The target was a LYR motif containing domain-containing protein from Mesangiospermae.

Target sequence: MRGGLIWATADDLAKNRGRVLSLYRQILRSLNSPALPFSLAVRLQKKAEVRAMFMLGSEEQSLHNIQDLIDAAEYSLSVLRKGEIP

Starting nanobody, numbered sequentially along the chain: QVQLQESGGGLVQPGSSLRLSCAASGFAFKVRAMHWVRQAPGKGPEWVSSISAVGGITNYATSVKGRFSISRDNPSKTLYLQMNSLRPEDSAVYYCAREKLLGFLPSPSYIAYRGQGTQVTVSS

A model of the two together, with the target as the first chain:
Amino acid sequence: MRGGLIWATADDLAKNRGRVLSLYRQILRSLNSPALPFSLAVRLQKKAEVRAMFMLGSEEQSLHNIQDLIDAAEYSLSVLRKGEIP
Amino acid sequence: QVQLQESGGGLVQPGSSLRLSCAASGFAFKVRAMHWVRQAPGKGPEWVSSISAVGGITNYATSVKGRFSISRDNPSKTLYLQMNSLRPEDSAVYYCAREKLLGFLPSPSYIAYRGQGTQVTVSS
């Protein structure tokens, strides 16, 4: 488990940890879907960006910003699953 | 709350350069994809450029490719657009914008927030 994948304050740490890890894994898995119109190179680049962003998101301390990031991750996952990629 | 403030517009001659800046606050800038959109008088909004959160993925409208360069500085929460070889048809209000998606999927279709804009006027 990579350090820095948790988007939480101390008060919300246990609650958010499982959700953030689940979203992280689901997004990475969804990027492998053959239904998406991505080349291997593009998939690898997007996976690298996902890993970097979840690491950076762990530095966020504002509850509002953390919830916004979780909402954005959930919305992104729904877009990946629908195949509605830009 | 999301706040985006554009600056750096002005009146310039054709062939000139300008650098637009966008100061961001109220969200985790470094994990969101960012966009530039412009709107000329009497026309609908036109997407100009996008950049992923880490900055590894950039895209440009065909009308500006090769002349404009998008960049970001995540520590200062600032988005930039370097505009070179400006033409009169580049005249517009330029908006910086944030999308609803997490920043590994830059997609203009999901733009949800934009600033008040900065005017760029290119005339001889």

All structures and effects described here were computed rather than measured, and real binding may differ.

## Mutant 1: Lys100 to Arg

Lys100, in the binder's CDR3, rested against target Tyr75. Mutation to Arg left predicted affinity essentially unchanged, and the starting design remained the template. Arg met the same ring, suggesting that either long, basic side chain could serve.

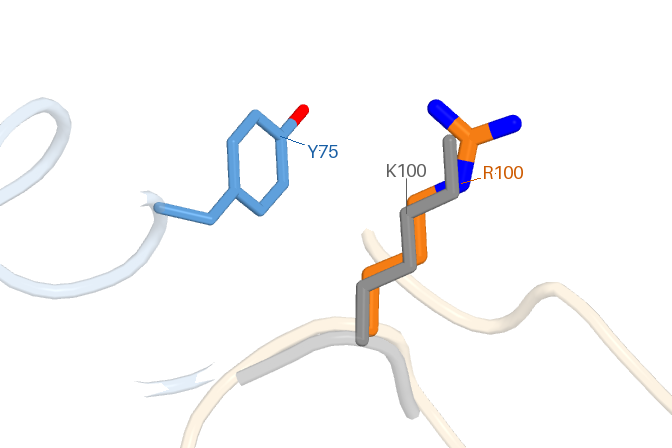
Lys100 to Arg beside target Tyr75, with the old side chain in gray, the new one in orange and the target in blue. Each close-up shows one of several predicted models, with close polar atoms joined by dashes; a bond that most other predictions lack is treated as absent in the text.

## Mutant 2: Gly56 to Ser

Gly56 in CDR2 only grazed target Gln45 and Glu49. The Ser mutant was predicted to bind more tightly and became the template. Ser56 and the backbone of binder Ala53 both gained hydrogen bonds to Glu49. A small hydroxyl probably suited this carboxylate, although elsewhere binder Lys30 lost its salt bridge to target Glu59.

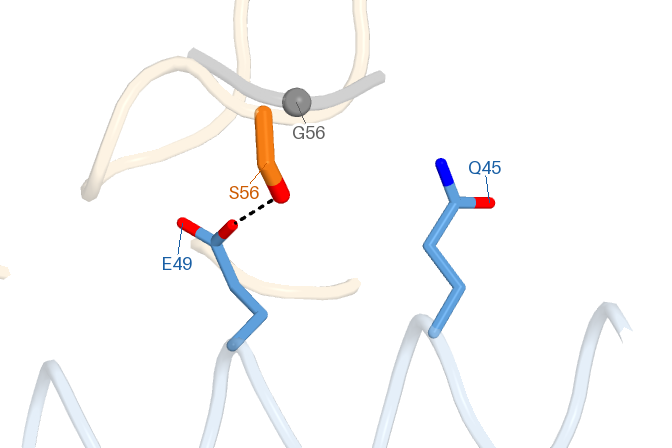
Gly56 to Ser, with target Gln45 and Glu49.

## Mutant 3: Phe104 to Tyr

Phe104 in CDR3 sat among target Ile27, Leu31, Glu49, Val50, Met53 and Leu80, with a backbone hydrogen bond to Lys46. Tyr underperformed in silico and was not kept. It reached target Ser76 but lost the Met53 contact and the Lys46 bond. This largely nonpolar pocket probably accommodated the added hydroxyl poorly.

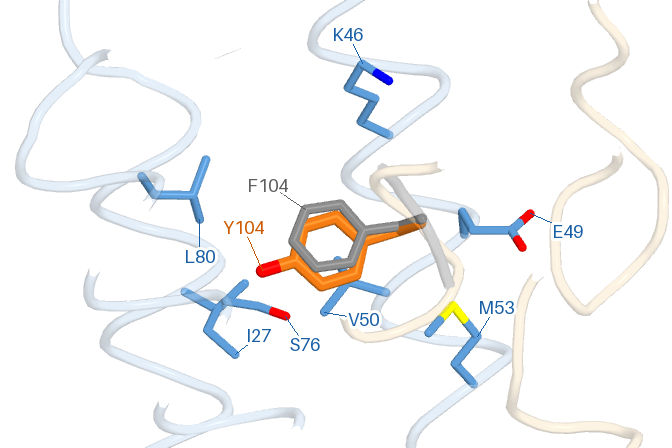
Phe104 to Tyr among target Ile27, Val50, Met53, Ser76 and Leu80.

## Mutant 4: Ala28 to Phe

Ala28 in CDR1 touched target Asn65 and made a backbone hydrogen bond to Asp68. Phe was expected to enhance affinity and joined Ser56 in the template. It retained both interactions and added packing against target Gly57, Glu60, Asp68 and Leu69, apparently covering surface that a methyl group could not reach.

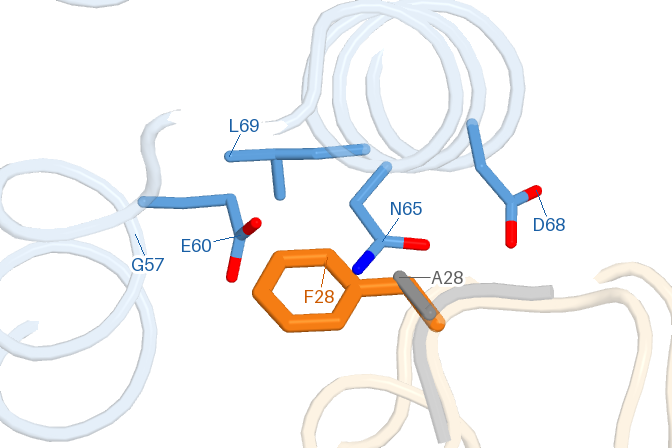
Ala28 to Phe, with target Gly57, Glu60, Asn65, Asp68 and Leu69.

## Mutant 5: Phe104 to Ile

Binder Phe104 now contacted target Ile27, Leu31, Lys46, Val50, Met53 and Leu80. Ile was predicted to destabilize the complex severely and was discarded. It touched only target Glu49, Val50 and Met53, and the backbone bond to Lys46 disappeared. Hydrophobicity alone seemed insufficient without the ring's reach.

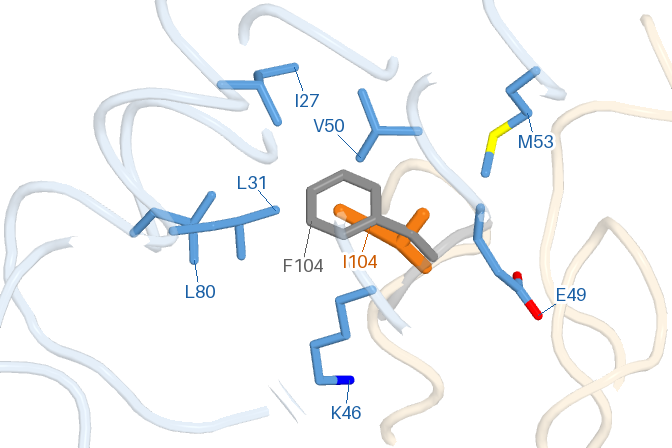
Phe104 to Ile among target Ile27, Leu31, Val50, Met53 and Leu80.

## Mutant 6: Val31 to Pro

Val31 in CDR1 lay against target Met53 and Leu69. With Pro, the binder was predicted to bind far more weakly, so Val stayed. Both contacts survived, but binder Phe28 lost its interactions with target Asn65 and Asp68. Proline's constrained backbone may have distorted the loop, at a cost that salt bridges gained elsewhere did not offset.

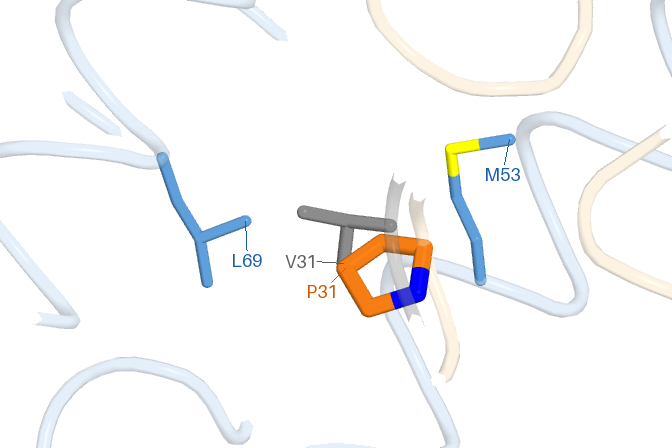
Val31 to Pro beside target Met53 and Leu69.

## Mutant 7: Phe28 to Gln

Binder Phe28 covered target Gly57, Glu60, Asn65, Asp68 and Leu69. Gln was expected to reduce affinity and was not adopted. It engaged only Asn65, through packing and a hydrogen bond to that residue's backbone, probably a poor exchange for a broad aromatic surface.

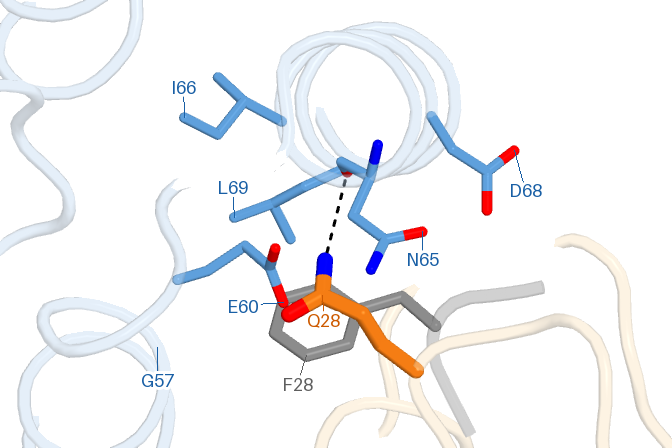
Phe28 to Gln, with target Gly57, Glu60, Asn65, Asp68 and Leu69.

## Mutant 8: Gly26 to Glu

Gly26 in CDR1 made marginal contact with target His64. The Glu mutant performed like the template in silico and was not retained. Glu also merely brushed His64, so the position was probably too peripheral for the charge to matter.

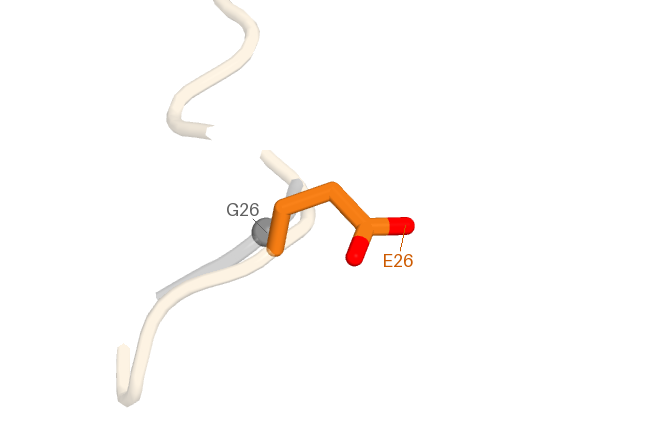
Gly26 to Glu, with no target residue near enough to be drawn.

## Mutant 9: Val31 to Ile

Binder Val31 contacted the nonpolar side chains of target Met53 and Leu69. Ile made no appreciable difference to predicted binding, and Val remained. The partners were the same, suggesting that an extra carbon was tolerated but added little.

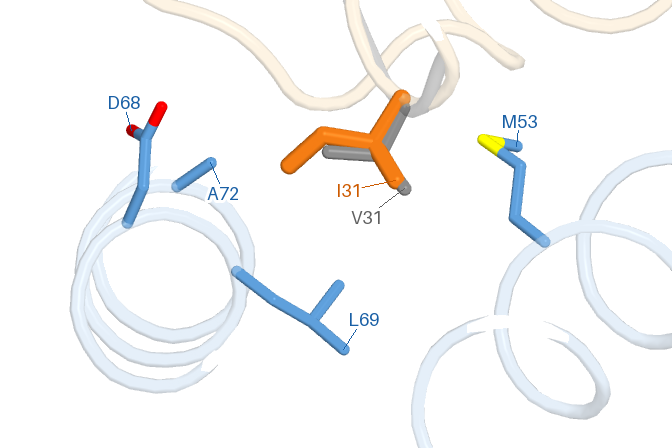
Val31 to Ile, with target Met53, Asp68, Leu69 and Ala72.

## Mutant 10: Leu101 to His

Leu101 in CDR3 leaned on target Tyr75 and Val79. His was predicted to destabilize the complex and was dropped. It traded Val79 for target Ser76, while binder Tyr110 lost contact with Tyr75. The rigid, polar ring may have disturbed neighboring packing.

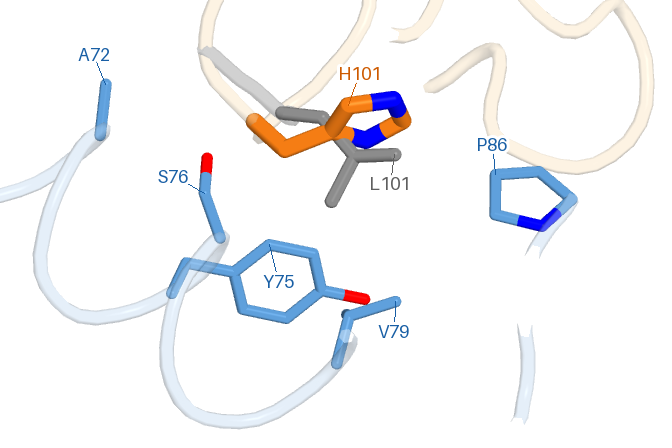
Leu101 to His near target Tyr75, Ser76 and Val79.

## Mutant 11: Lys30 to Gly

Lys30 in CDR1 packed against target Leu56. The Gly mutant outperformed the template in silico and replaced it. Gly scarcely reached target Met53 and Leu56, but binder Phe28 now contacted Leu56. The benefit was plausibly indirect, with a less crowded or more flexible loop letting the ring settle.

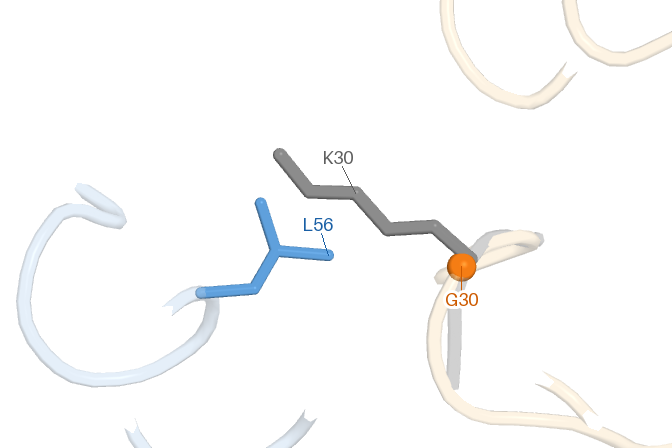
Lys30 to Gly beside target Leu56.

## Mutant 12: Phe28 to Met

Binder Phe28 now spanned target Leu56, Gly57, Glu60, Asn65, Asp68 and Leu69. The Met mutant was predicted to bind more weakly and was set aside. Only the Glu60 and Asn65 contacts persisted, suggesting that a flexible hydrophobic chain could not replace the flat ring.

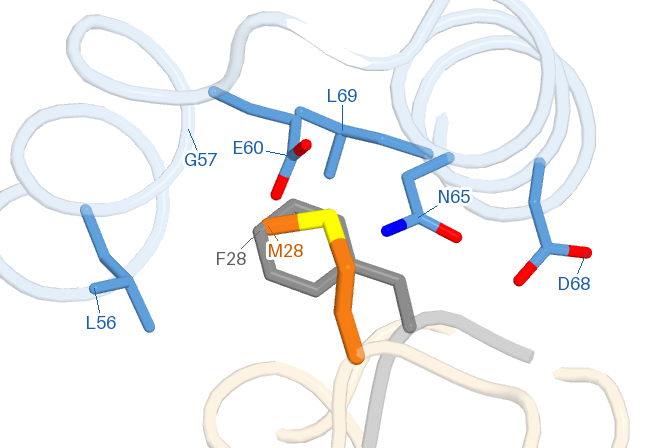
Phe28 to Met, with target Leu56, Glu60, Asn65, Asp68 and Leu69.

## Mutant 13: Lys100 to Arg

In the updated template, binder Lys100 still lay against target Tyr75. Arg again had little effect on expected affinity and was not carried forward. It reproduced that contact without finding another partner.

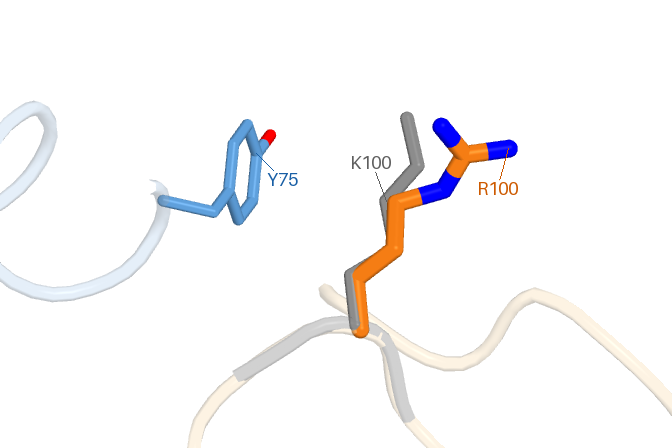
Lys100 to Arg next to target Tyr75.

## Mutant 14: Leu101 to Gly

Binder Leu101 touched target Tyr75, Ser76, Val79 and Pro86. Gly left the predicted stability of the complex about the same, and Leu was kept. The side-chain packing vanished, but binder Leu102 gained a backbone-to-backbone hydrogen bond with target Ala72, and binder Leu105 reached target Phe38. These gains may have compensated, so the earlier His result probably reflected poor fit more than a need for Leu.

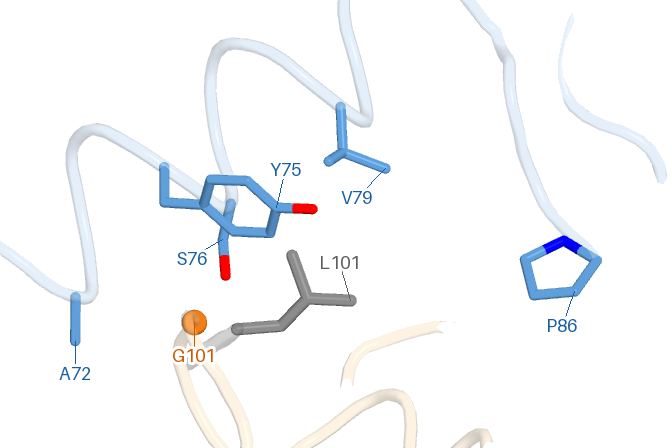
Leu101 to Gly, with target Ala72, Tyr75, Ser76, Val79 and Pro86.

## Mutant 15: Val31 to Ile

Binder Val31, now next to Gly30, still met target Met53 and Leu69. Ile roughly matched the template in silico and was not adopted. Its contacts were unchanged, again suggesting that either branched side chain fitted.

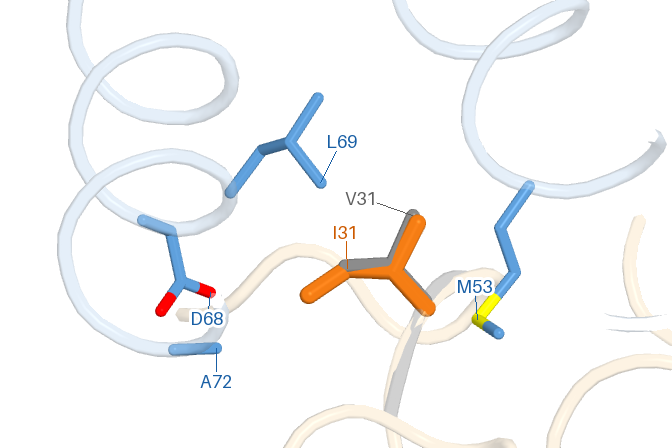
Val31 to Ile near target Met53 and Leu69.

## Mutant 16: Ser56 to Arg

Binder Ser56 hydrogen-bonded to target Glu49 and made backbone hydrogen bonds to Gln45 and Glu49. Arg was expected to reduce affinity sharply and was rejected. The mutant could not be placed reliably on the target, so no contacts could explain the result. Arg may have been too bulky for this turn, despite a charge complementary to Glu49.

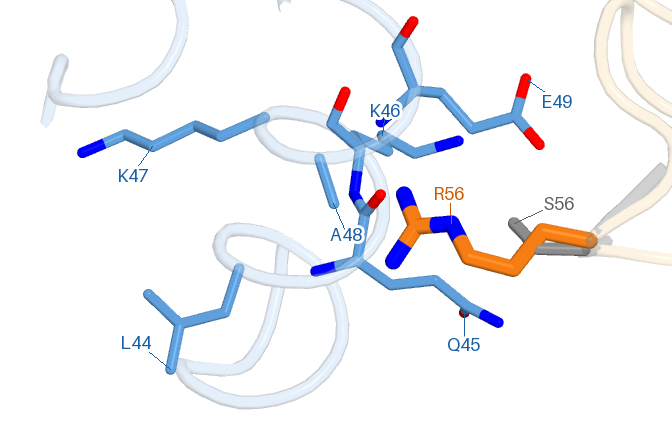
Ser56 to Arg, overlaid on the template's pose, with target Leu44 through Glu49.

## Mutant 17: Phe28 to Ala

Binder Phe28 lay across target Leu56, Gly57, Glu60, Asn65, Asp68 and Leu69. The Ala mutant was predicted to bind much more weakly, and Phe stayed. Ala kept only the Asn65 and Asp68 interactions, including the backbone hydrogen bond, which pointed to the ring's wider packing as the source of its advantage.

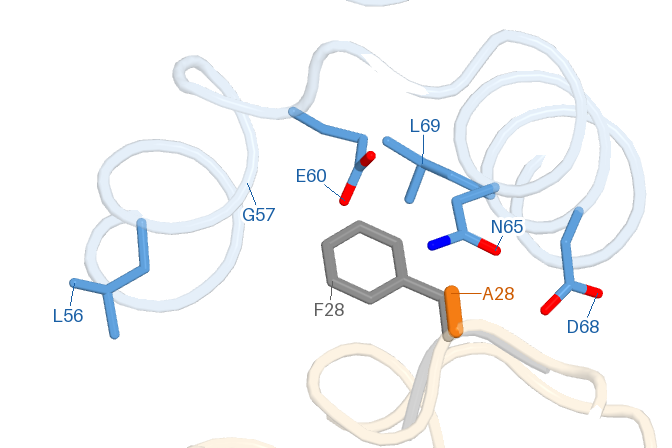
Phe28 to Ala, with target Leu56, Gly57, Glu60, Asn65, Asp68 and Leu69.

## Final design

The best design combined Ala28 to Phe, Lys30 to Gly and Gly56 to Ser. It was predicted to bind far more tightly than the starting nanobody, and its interface was modelled with confidence.

Final sequence: QVQLQESGGGLVQPGSSLRLSCAASGFFFGVRAMHWVRQAPGKGPEWVSSISAVGSITNYATSVKGRFSISRDNPSKTLYLQMNSLRPEDSAVYYCAREKLLGFLPSPSYIAYRGQGTQVTVSS

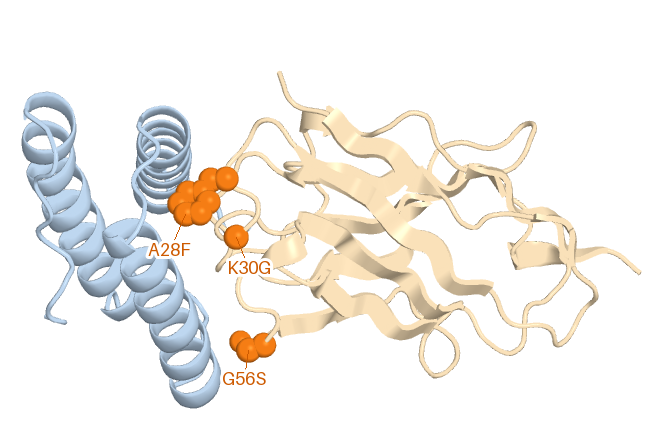
The final complex, with the target in pale blue, the binder in pale orange and the mutated side chains as orange spheres.

## What the predictions favored

The predictions favored two aromatic anchors on the binder. Phe104 filled the nonpolar pocket formed by target Ile27, Leu31, Val50, Met53 and Leu80, while Phe28 covered the patch around target Leu56, Asn65 and Leu69. A small hydrogen-bonding residue suited binder position 56, where Ser joined Ser52 and the CDR2 backbone around target Glu49. In CDR1, Gly was preferred to Lys at position 30, and either Val or Ile suited position 31.

Binder Arg32 formed a salt bridge with target Asp68, binder Leu102 packed against target Met53 and Phe54, and binder Tyr110 hydrogen-bonded to target Glu84, but their importance was not tested. Glu26, Arg100 and Gly101 in the binder were tolerated without gain.

The predictions argued against Tyr or Ile at binder position 104, Ala, Gln or Met at 28, Pro at 31, Arg at 56 and His at 101.